Q: The target is the bacterial ribosome hibernation promoting factor: MNLQIQSHDFALTEGLRQHVETRLACALNHGQEVVTRIVVRLADVNGPRGGEDKSCSIEVRIKGAPALVVEDTQSDLYVAVDRASGRIGRTLDRYLARRREAAMPAASQQPSPAEERP

The starting nanobody, numbered sequentially along its chain, is: QVQLQESGGGLVQAGGSLRLSCAKSGRNIRLYAMGWFRQAPGKEREFVAAISSSDGSTNYADSVKGRFTILRDKGMNTAYLQMNSLEPEDTAVYYCAAYFFEYTPGTTWTFWGQGTQVTVSS

A: Nothing here is measured: the structures are computed, and each effect is judged by a prediction model's score for the interface.

Q: What does the binder's Gly106→Tyr do in CDR3?

A: Computed binding goes down. The glycine backbone hydrogen-bonds to target Arg17, but with tyrosine the nanobody cannot be placed reliably. A bulky ring may not suit this spot. The starting design remains the running best.

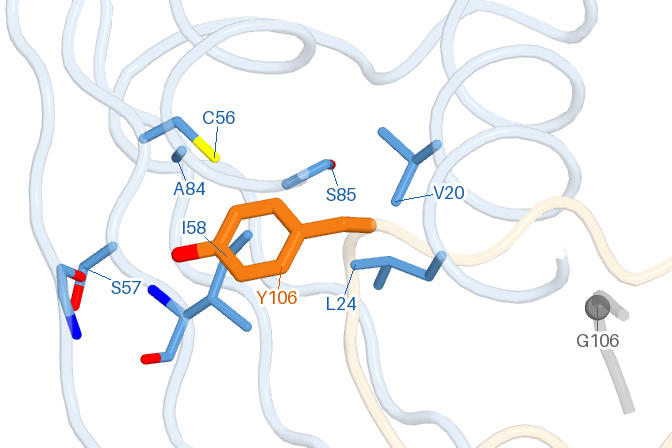
Gly106→Tyr overlaid on the earlier pose, with target Val20, Leu24 and Ile58; old side chains are gray, new ones orange and target residues blue. Here and below, any dashes link polar atoms that lie close in one sampled model; only those that persist from model to model count as bonds in the text.

Q: And Tyr99→Arg, also in CDR3?

A: It brings a large predicted gain and becomes the running best. Neither side chain has a steady contact with the target, and binder Thr108 even loses a hydrogen bond to target Glu21. The contacts leave the gain unexplained, though an effect on loop shape or overall charge is possible.

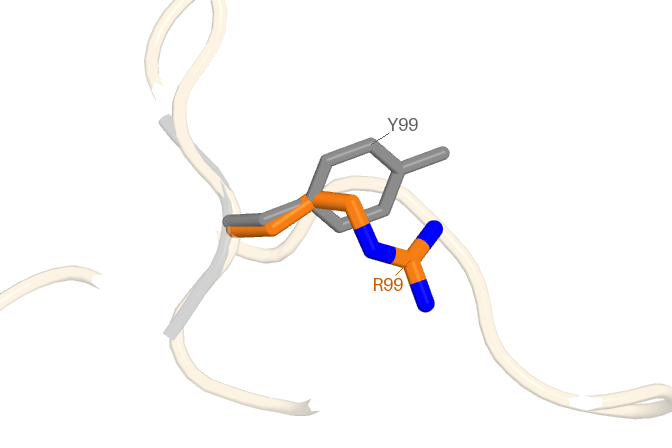
Tyr99→Arg, with no target residue near enough to draw.

Q: How does Gly106→Glu fare on that design?

A: It is superior by the score and is carried forward. The backbone hydrogen bond to target Arg17 persists, while binder Phe101 loses contact with target Ala25. A negative charge may suit the surroundings of Arg17, although no salt bridge appears.

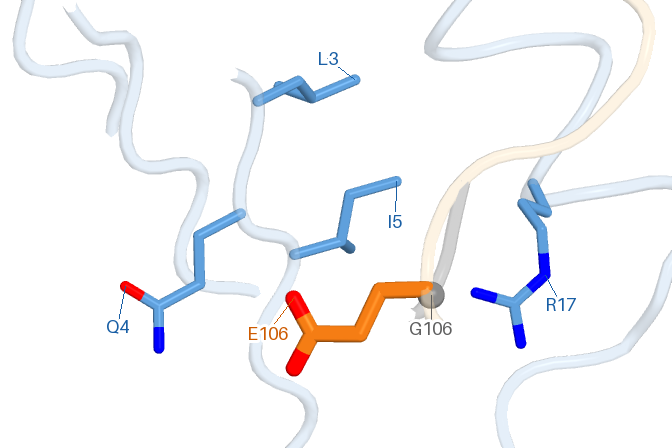
Gly106→Glu with target Leu3, Gln4, Ile5 and Arg17.

Q: What about Trp109→Gln, further along the loop?

A: That is predicted to bind far more weakly, so tryptophan stays. Trp109 only grazes target Gln18, yet without it no dependable pose emerges. So light a contact hardly explains the loss; the large ring may support the binder's own loop.

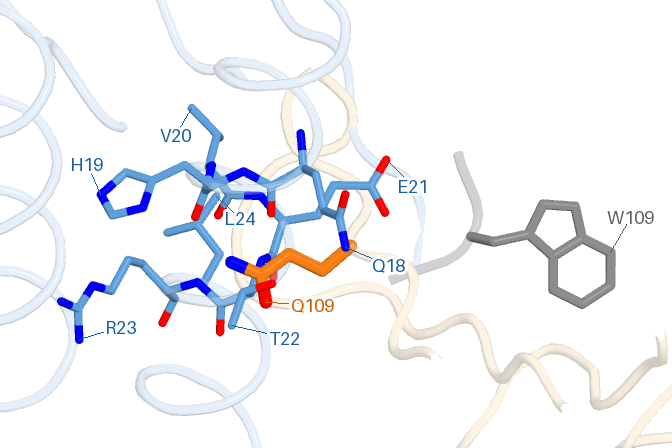
Trp109→Gln overlaid on the earlier pose, with target Gln18, Glu21 and Thr22.

Q: What happens with Phe101→Leu in CDR3?

A: Computed binding drops sharply, and the swap is discarded. Phe101 nestles among target Met1, Leu3, Glu21, Leu24 and Ile38, a mostly hydrophobic patch between helix and strands. With leucine the placement becomes uncertain, suggesting that a smaller, branched side chain cannot replace the flat ring.

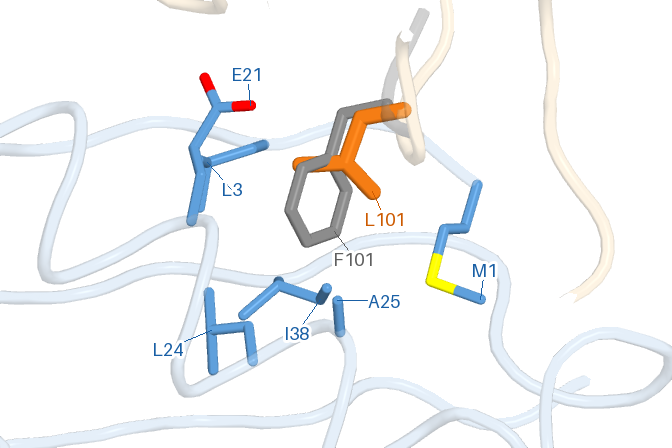
Phe101→Leu with target Met1, Leu3, Leu24 and Ile38.

Q: And Asn28→Ser/Phe101→Tyr, in CDR1 and CDR3?

A: The pair is far inferior by the score and is dropped. Beforehand, the backbone of binder Asn28 hydrogen-bonds to target Asn29 and Phe101 occupies its hydrophobic patch; afterward there is no trustworthy pose. Burying tyrosine's hydroxyl could be costly, but the two swaps cannot be separated.

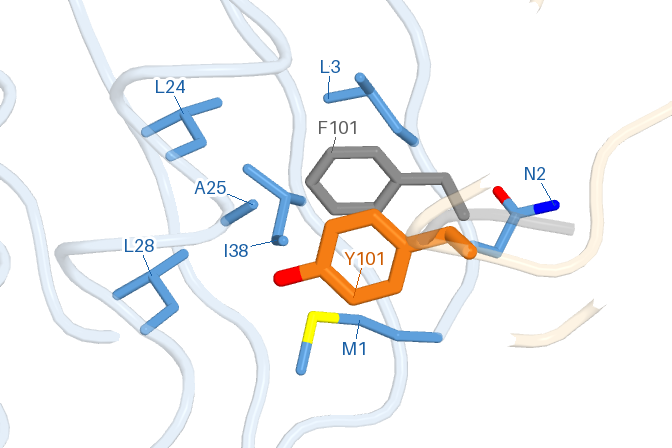
Phe101→Tyr overlaid on the earlier pose, with target Met1, Leu3, Leu24 and Leu28.

Q: What does Thr107→Lys do in CDR3?

A: Computed binding is about unchanged, and the running best stands. Threonine rests against target Leu3, whereas lysine finds no steady partner. Binder Glu102 and Glu106 also lose contacts, but binder Tyr103 gains packing against target Asn2 and a backbone hydrogen bond with Leu3, and Phe101 regains target Ala25. These shifts may cancel out.

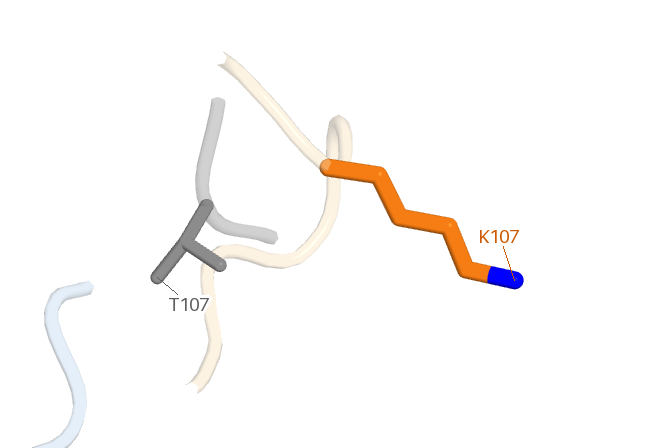
Thr107→Lys with the old binder overlaid on the new pose and no target residue near enough to draw.

Q: And its neighbor, Thr108→Arg?

A: The result is a large predicted loss, so it is not kept. Both residues lie against target Arg17 and make a backbone hydrogen bond to target Glu21. Arginine adds a salt bridge with target Glu14, but brings its positive charge close to Arg17, and binder Thr110 loses its hydrogen bond to Glu21. Repulsion or crowding probably outweighs the new bridge.

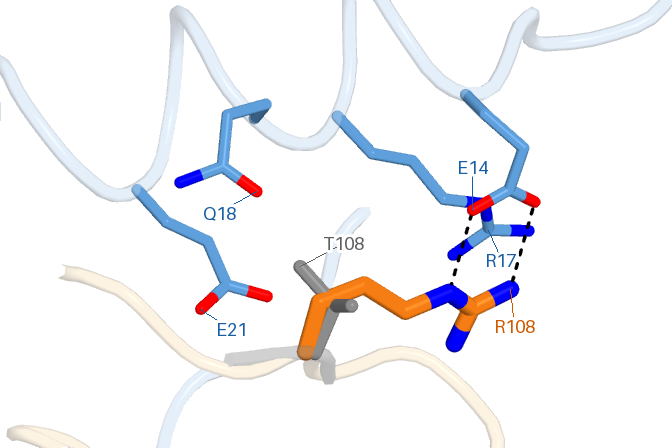
Thr108→Arg with target Glu14, Arg17, Gln18 and Glu21.

Q: How does Arg30→Asn fare in CDR1?

A: It is computed to be strongly unfavorable, and arginine stays. Arg30 lies against target Gln32 and forms a salt bridge with target Glu33. Asparagine keeps the Gln32 contact and hydrogen-bonds to target Asn29 and Gln32, but the bridge is gone, as is binder Thr110's bond to target Glu21. Neutral hydrogen bonds seem a poor substitute for the charge pair.

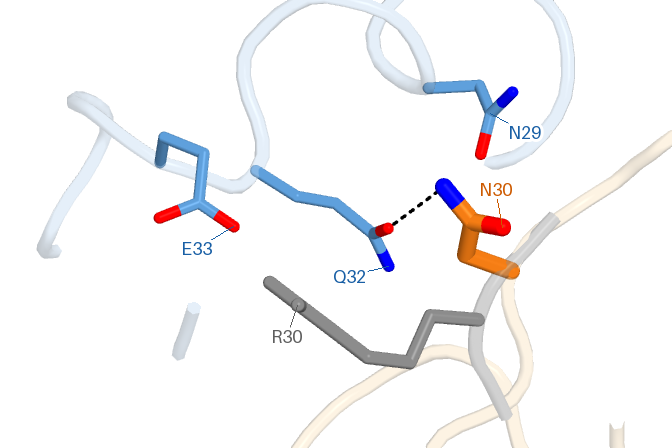
Arg30→Asn with target Asn29, Gln32 and Glu33.

Q: What about reversing a charge with Glu106→Lys?

A: Computed binding falls steeply, so glutamate remains. The backbone hydrogen bond to target Arg17 disappears, and lysine makes no lasting contact. Binder Glu102 and Thr107 also lose their packing against the target's first residues. This fits the idea that a positive charge is unwelcome near Arg17.

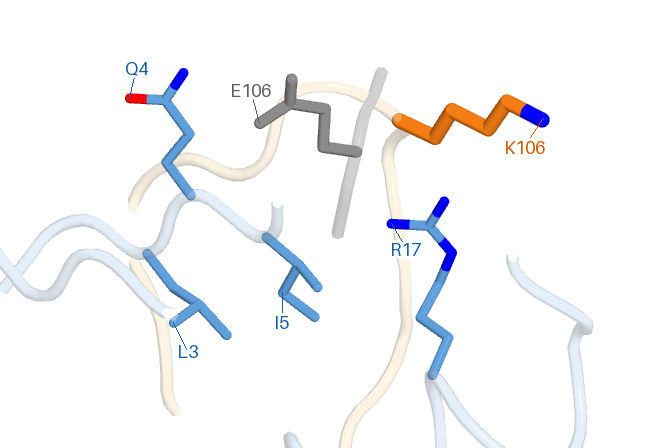
Glu106→Lys with target Leu3, Gln4, Ile5 and Arg17.

Q: And Ile29→Val/Phe100→Ile, in CDR1 and CDR3?

A: That design is predicted to bind much more weakly and is set aside. Binder Ile29 touches target Asn29, and Phe100 spans target Met1, Ala25, Asn29 and Gln32. Each smaller replacement reaches only Ala25, and binder Glu102 and Thr107 lose packing too. Reduced surface coverage is a likely cause, though neither swap is tested alone.

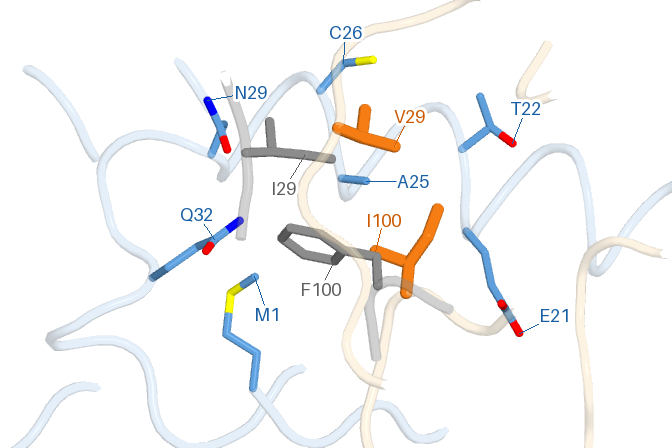
Ile29→Val/Phe100→Ile with target Met1, Ala25, Asn29 and Gln32.

Q: What does Arg27→Val do in CDR1?

A: It is inferior by the score and is not adopted. Arginine hydrogen-bonds to the backbone of target Cys26, while valine has no steady contact; binder Glu106 also loses its bond to target Arg17. A short, nonpolar side chain apparently cannot bridge the gap to the helix.

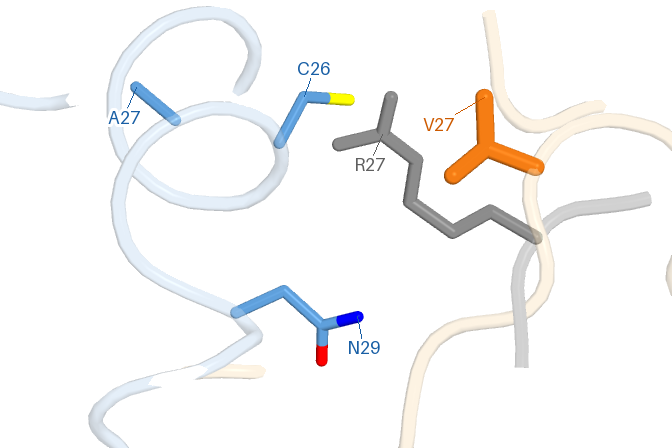
Arg27→Val with target Cys26, Ala27 and Asn29.

Q: How about Glu102→Arg/Thr110→Asn, both in CDR3?

A: Together they give a large predicted loss and are dropped. Glu102 pairs backbone to backbone with target Met1 and lies against Met1 and Asn2, while Thr110 hydrogen-bonds to target Glu21 and, through backbone, to Thr22. The variant has no reliable pose, and either swap could be responsible.

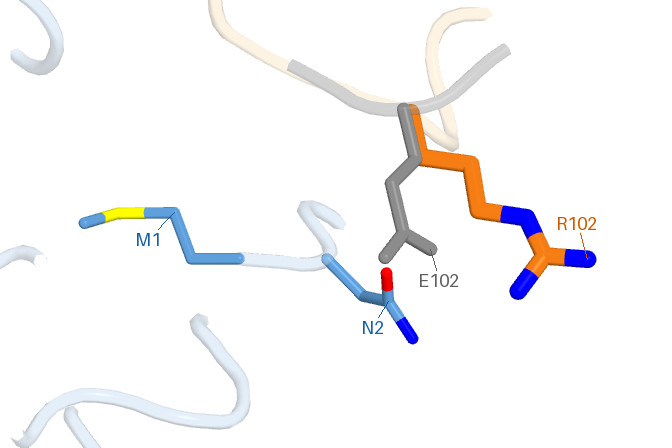
Glu102→Arg with target Met1 and Asn2.

Q: And Thr108→Gly?

A: Computed binding goes up, making this the running best. Glycine gives up the packing against target Arg17 but keeps the backbone hydrogen bond to target Glu21. Binder Glu106 trades its Arg17 bond for contact with target Ile5. Given the arginine result, position 108 seems to benefit from less bulk, perhaps letting the loop settle differently.

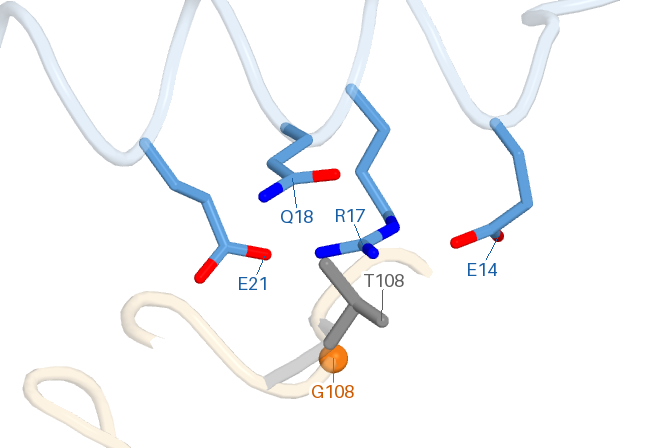
Thr108→Gly with target Glu14, Arg17, Gln18 and Glu21.

Q: What happens with Glu102→Phe/Thr110→Ser?

A: They are computed to be highly unfavorable, and neither is kept. In the running best, Glu102 holds target Met1 and Asn2, and Thr110 both touches and hydrogen-bonds to target Glu21. After the swaps the pose is uncertain. Serine retains a hydroxyl, but because position 102 changes too, its own effect is unknown.

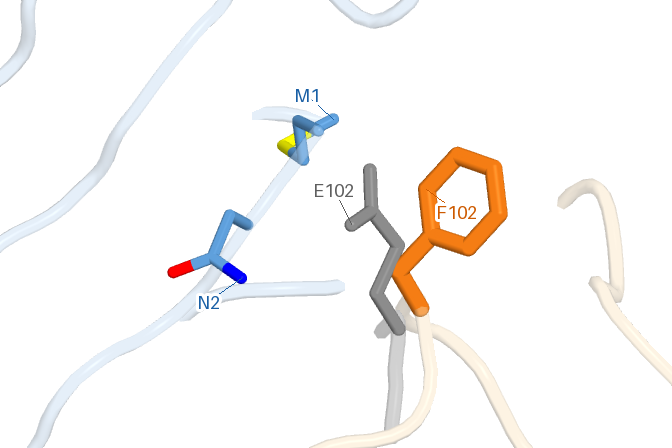
Glu102→Phe with target Met1 and Asn2.

Q: And Arg27→Lys/Phe111→Trp, in CDR1 and CDR3?

A: This design is predicted to bind more tightly and becomes the running best. Arg27 by now only brushes target Cys26 and Asn29, whereas lysine settles against Cys26. Tryptophan keeps phenylalanine's contact with target Ala25 and adds a hydrogen bond to target Thr22, which its ring NH makes possible. Binder Phe101 also regains Ala25. Either swap, or both, could supply the gain.

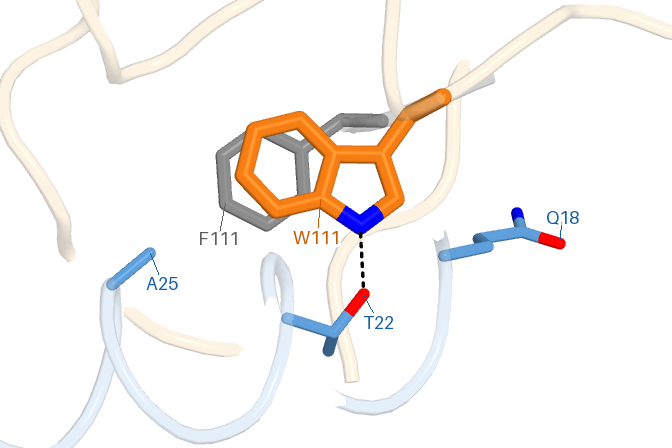
Phe111→Trp with target Gln18, Thr22 and Ala25.

Q: What does Tyr32→Lys/Glu106→Gly do, in CDR1 and CDR3?

A: Computed binding declines, so the running best holds. Binder Tyr32 has no steady contact, and lysine only skims target Met1 and Gln32. Glu106 lightly touches target Leu3, Gln4, Ile5, Arg17 and Glu21; glycine keeps just the last two, and binder Thr107 loses its packing against Glu21. The decline agrees with the earlier preference for glutamate, but Lys32 may contribute.

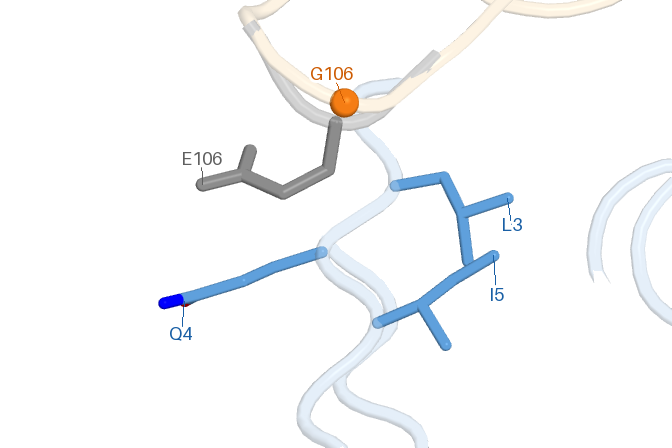
Glu106→Gly with target Leu3, Gln4 and Ile5.

Q: And Ile29→Arg in CDR1?

A: It is far inferior by the score and is discarded. Isoleucine sits against target Ala25, Cys26 and Asn29. Arginine hydrogen-bonds to the Ala25 backbone but packs only against Asn29. Binder Lys27 loses target Cys26, and binder Asn28 and Arg30 lose their backbone bonds to target Asn29. The long, charged side chain seems to unsettle CDR1.

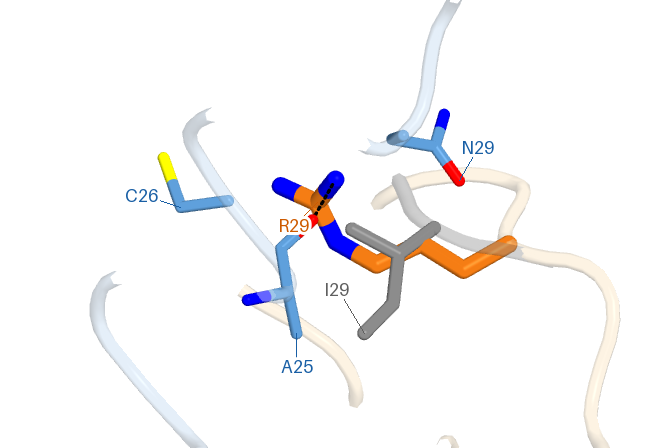
Ile29→Arg with target Ala25, Cys26 and Asn29.

Q: Which design is best overall?

A: The one carrying Arg27→Lys/Tyr99→Arg/Gly106→Glu/Thr108→Gly/Phe111→Trp. It is far superior to the start by the score, and its interface is predicted with confidence.

Its sequence is: QVQLQESGGGLVQAGGSLRLSCAKSGKNIRLYAMGWFRQAPGKEREFVAAISSSDGSTNYADSVKGRFTILRDKGMNTAYLQMNSLEPEDTAVYYCAARFFEYTPETGWTWWGQGTQVTVSS

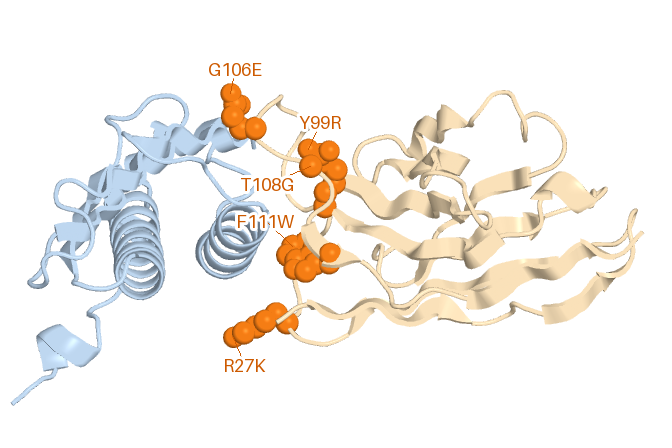
The final complex, with the target pale blue, the binder pale orange and side chains that differ from the start as orange spheres.

Q: What does this target want from a binder?

A: The predictions favor covering its helix from Arg17 to Asn29, the neighboring strand residues, and Gln32 and Glu33. Binder Phe101 supplies an aromatic ring for the patch around target Leu3, Leu24 and Ile38, with Phe100 spreading alongside it. In CDR1, they favor hydrophobic Ile29 against the helix, Arg30 paired with target Glu33, and a long, basic side chain at position 27.

Elsewhere in CDR3, they favor an acid at 106 and glycine at 108. Arg99 and Trp109 matter despite little or no contact, while position 107 tolerates lysine. Binder Glu102 at target Met1, Thr110 at target Glu21 and Trp111 at target Thr22 belong to the favored interface, though each is changed only in a pair.

The things to avoid are positive charge at binder positions 106 and 108 near target Arg17, tyrosine at 106, arginine at 29, and smaller replacements for Phe101 or Trp109. A new hydrogen bond or salt bridge is no assurance of a predicted gain when it disturbs the contacts around it.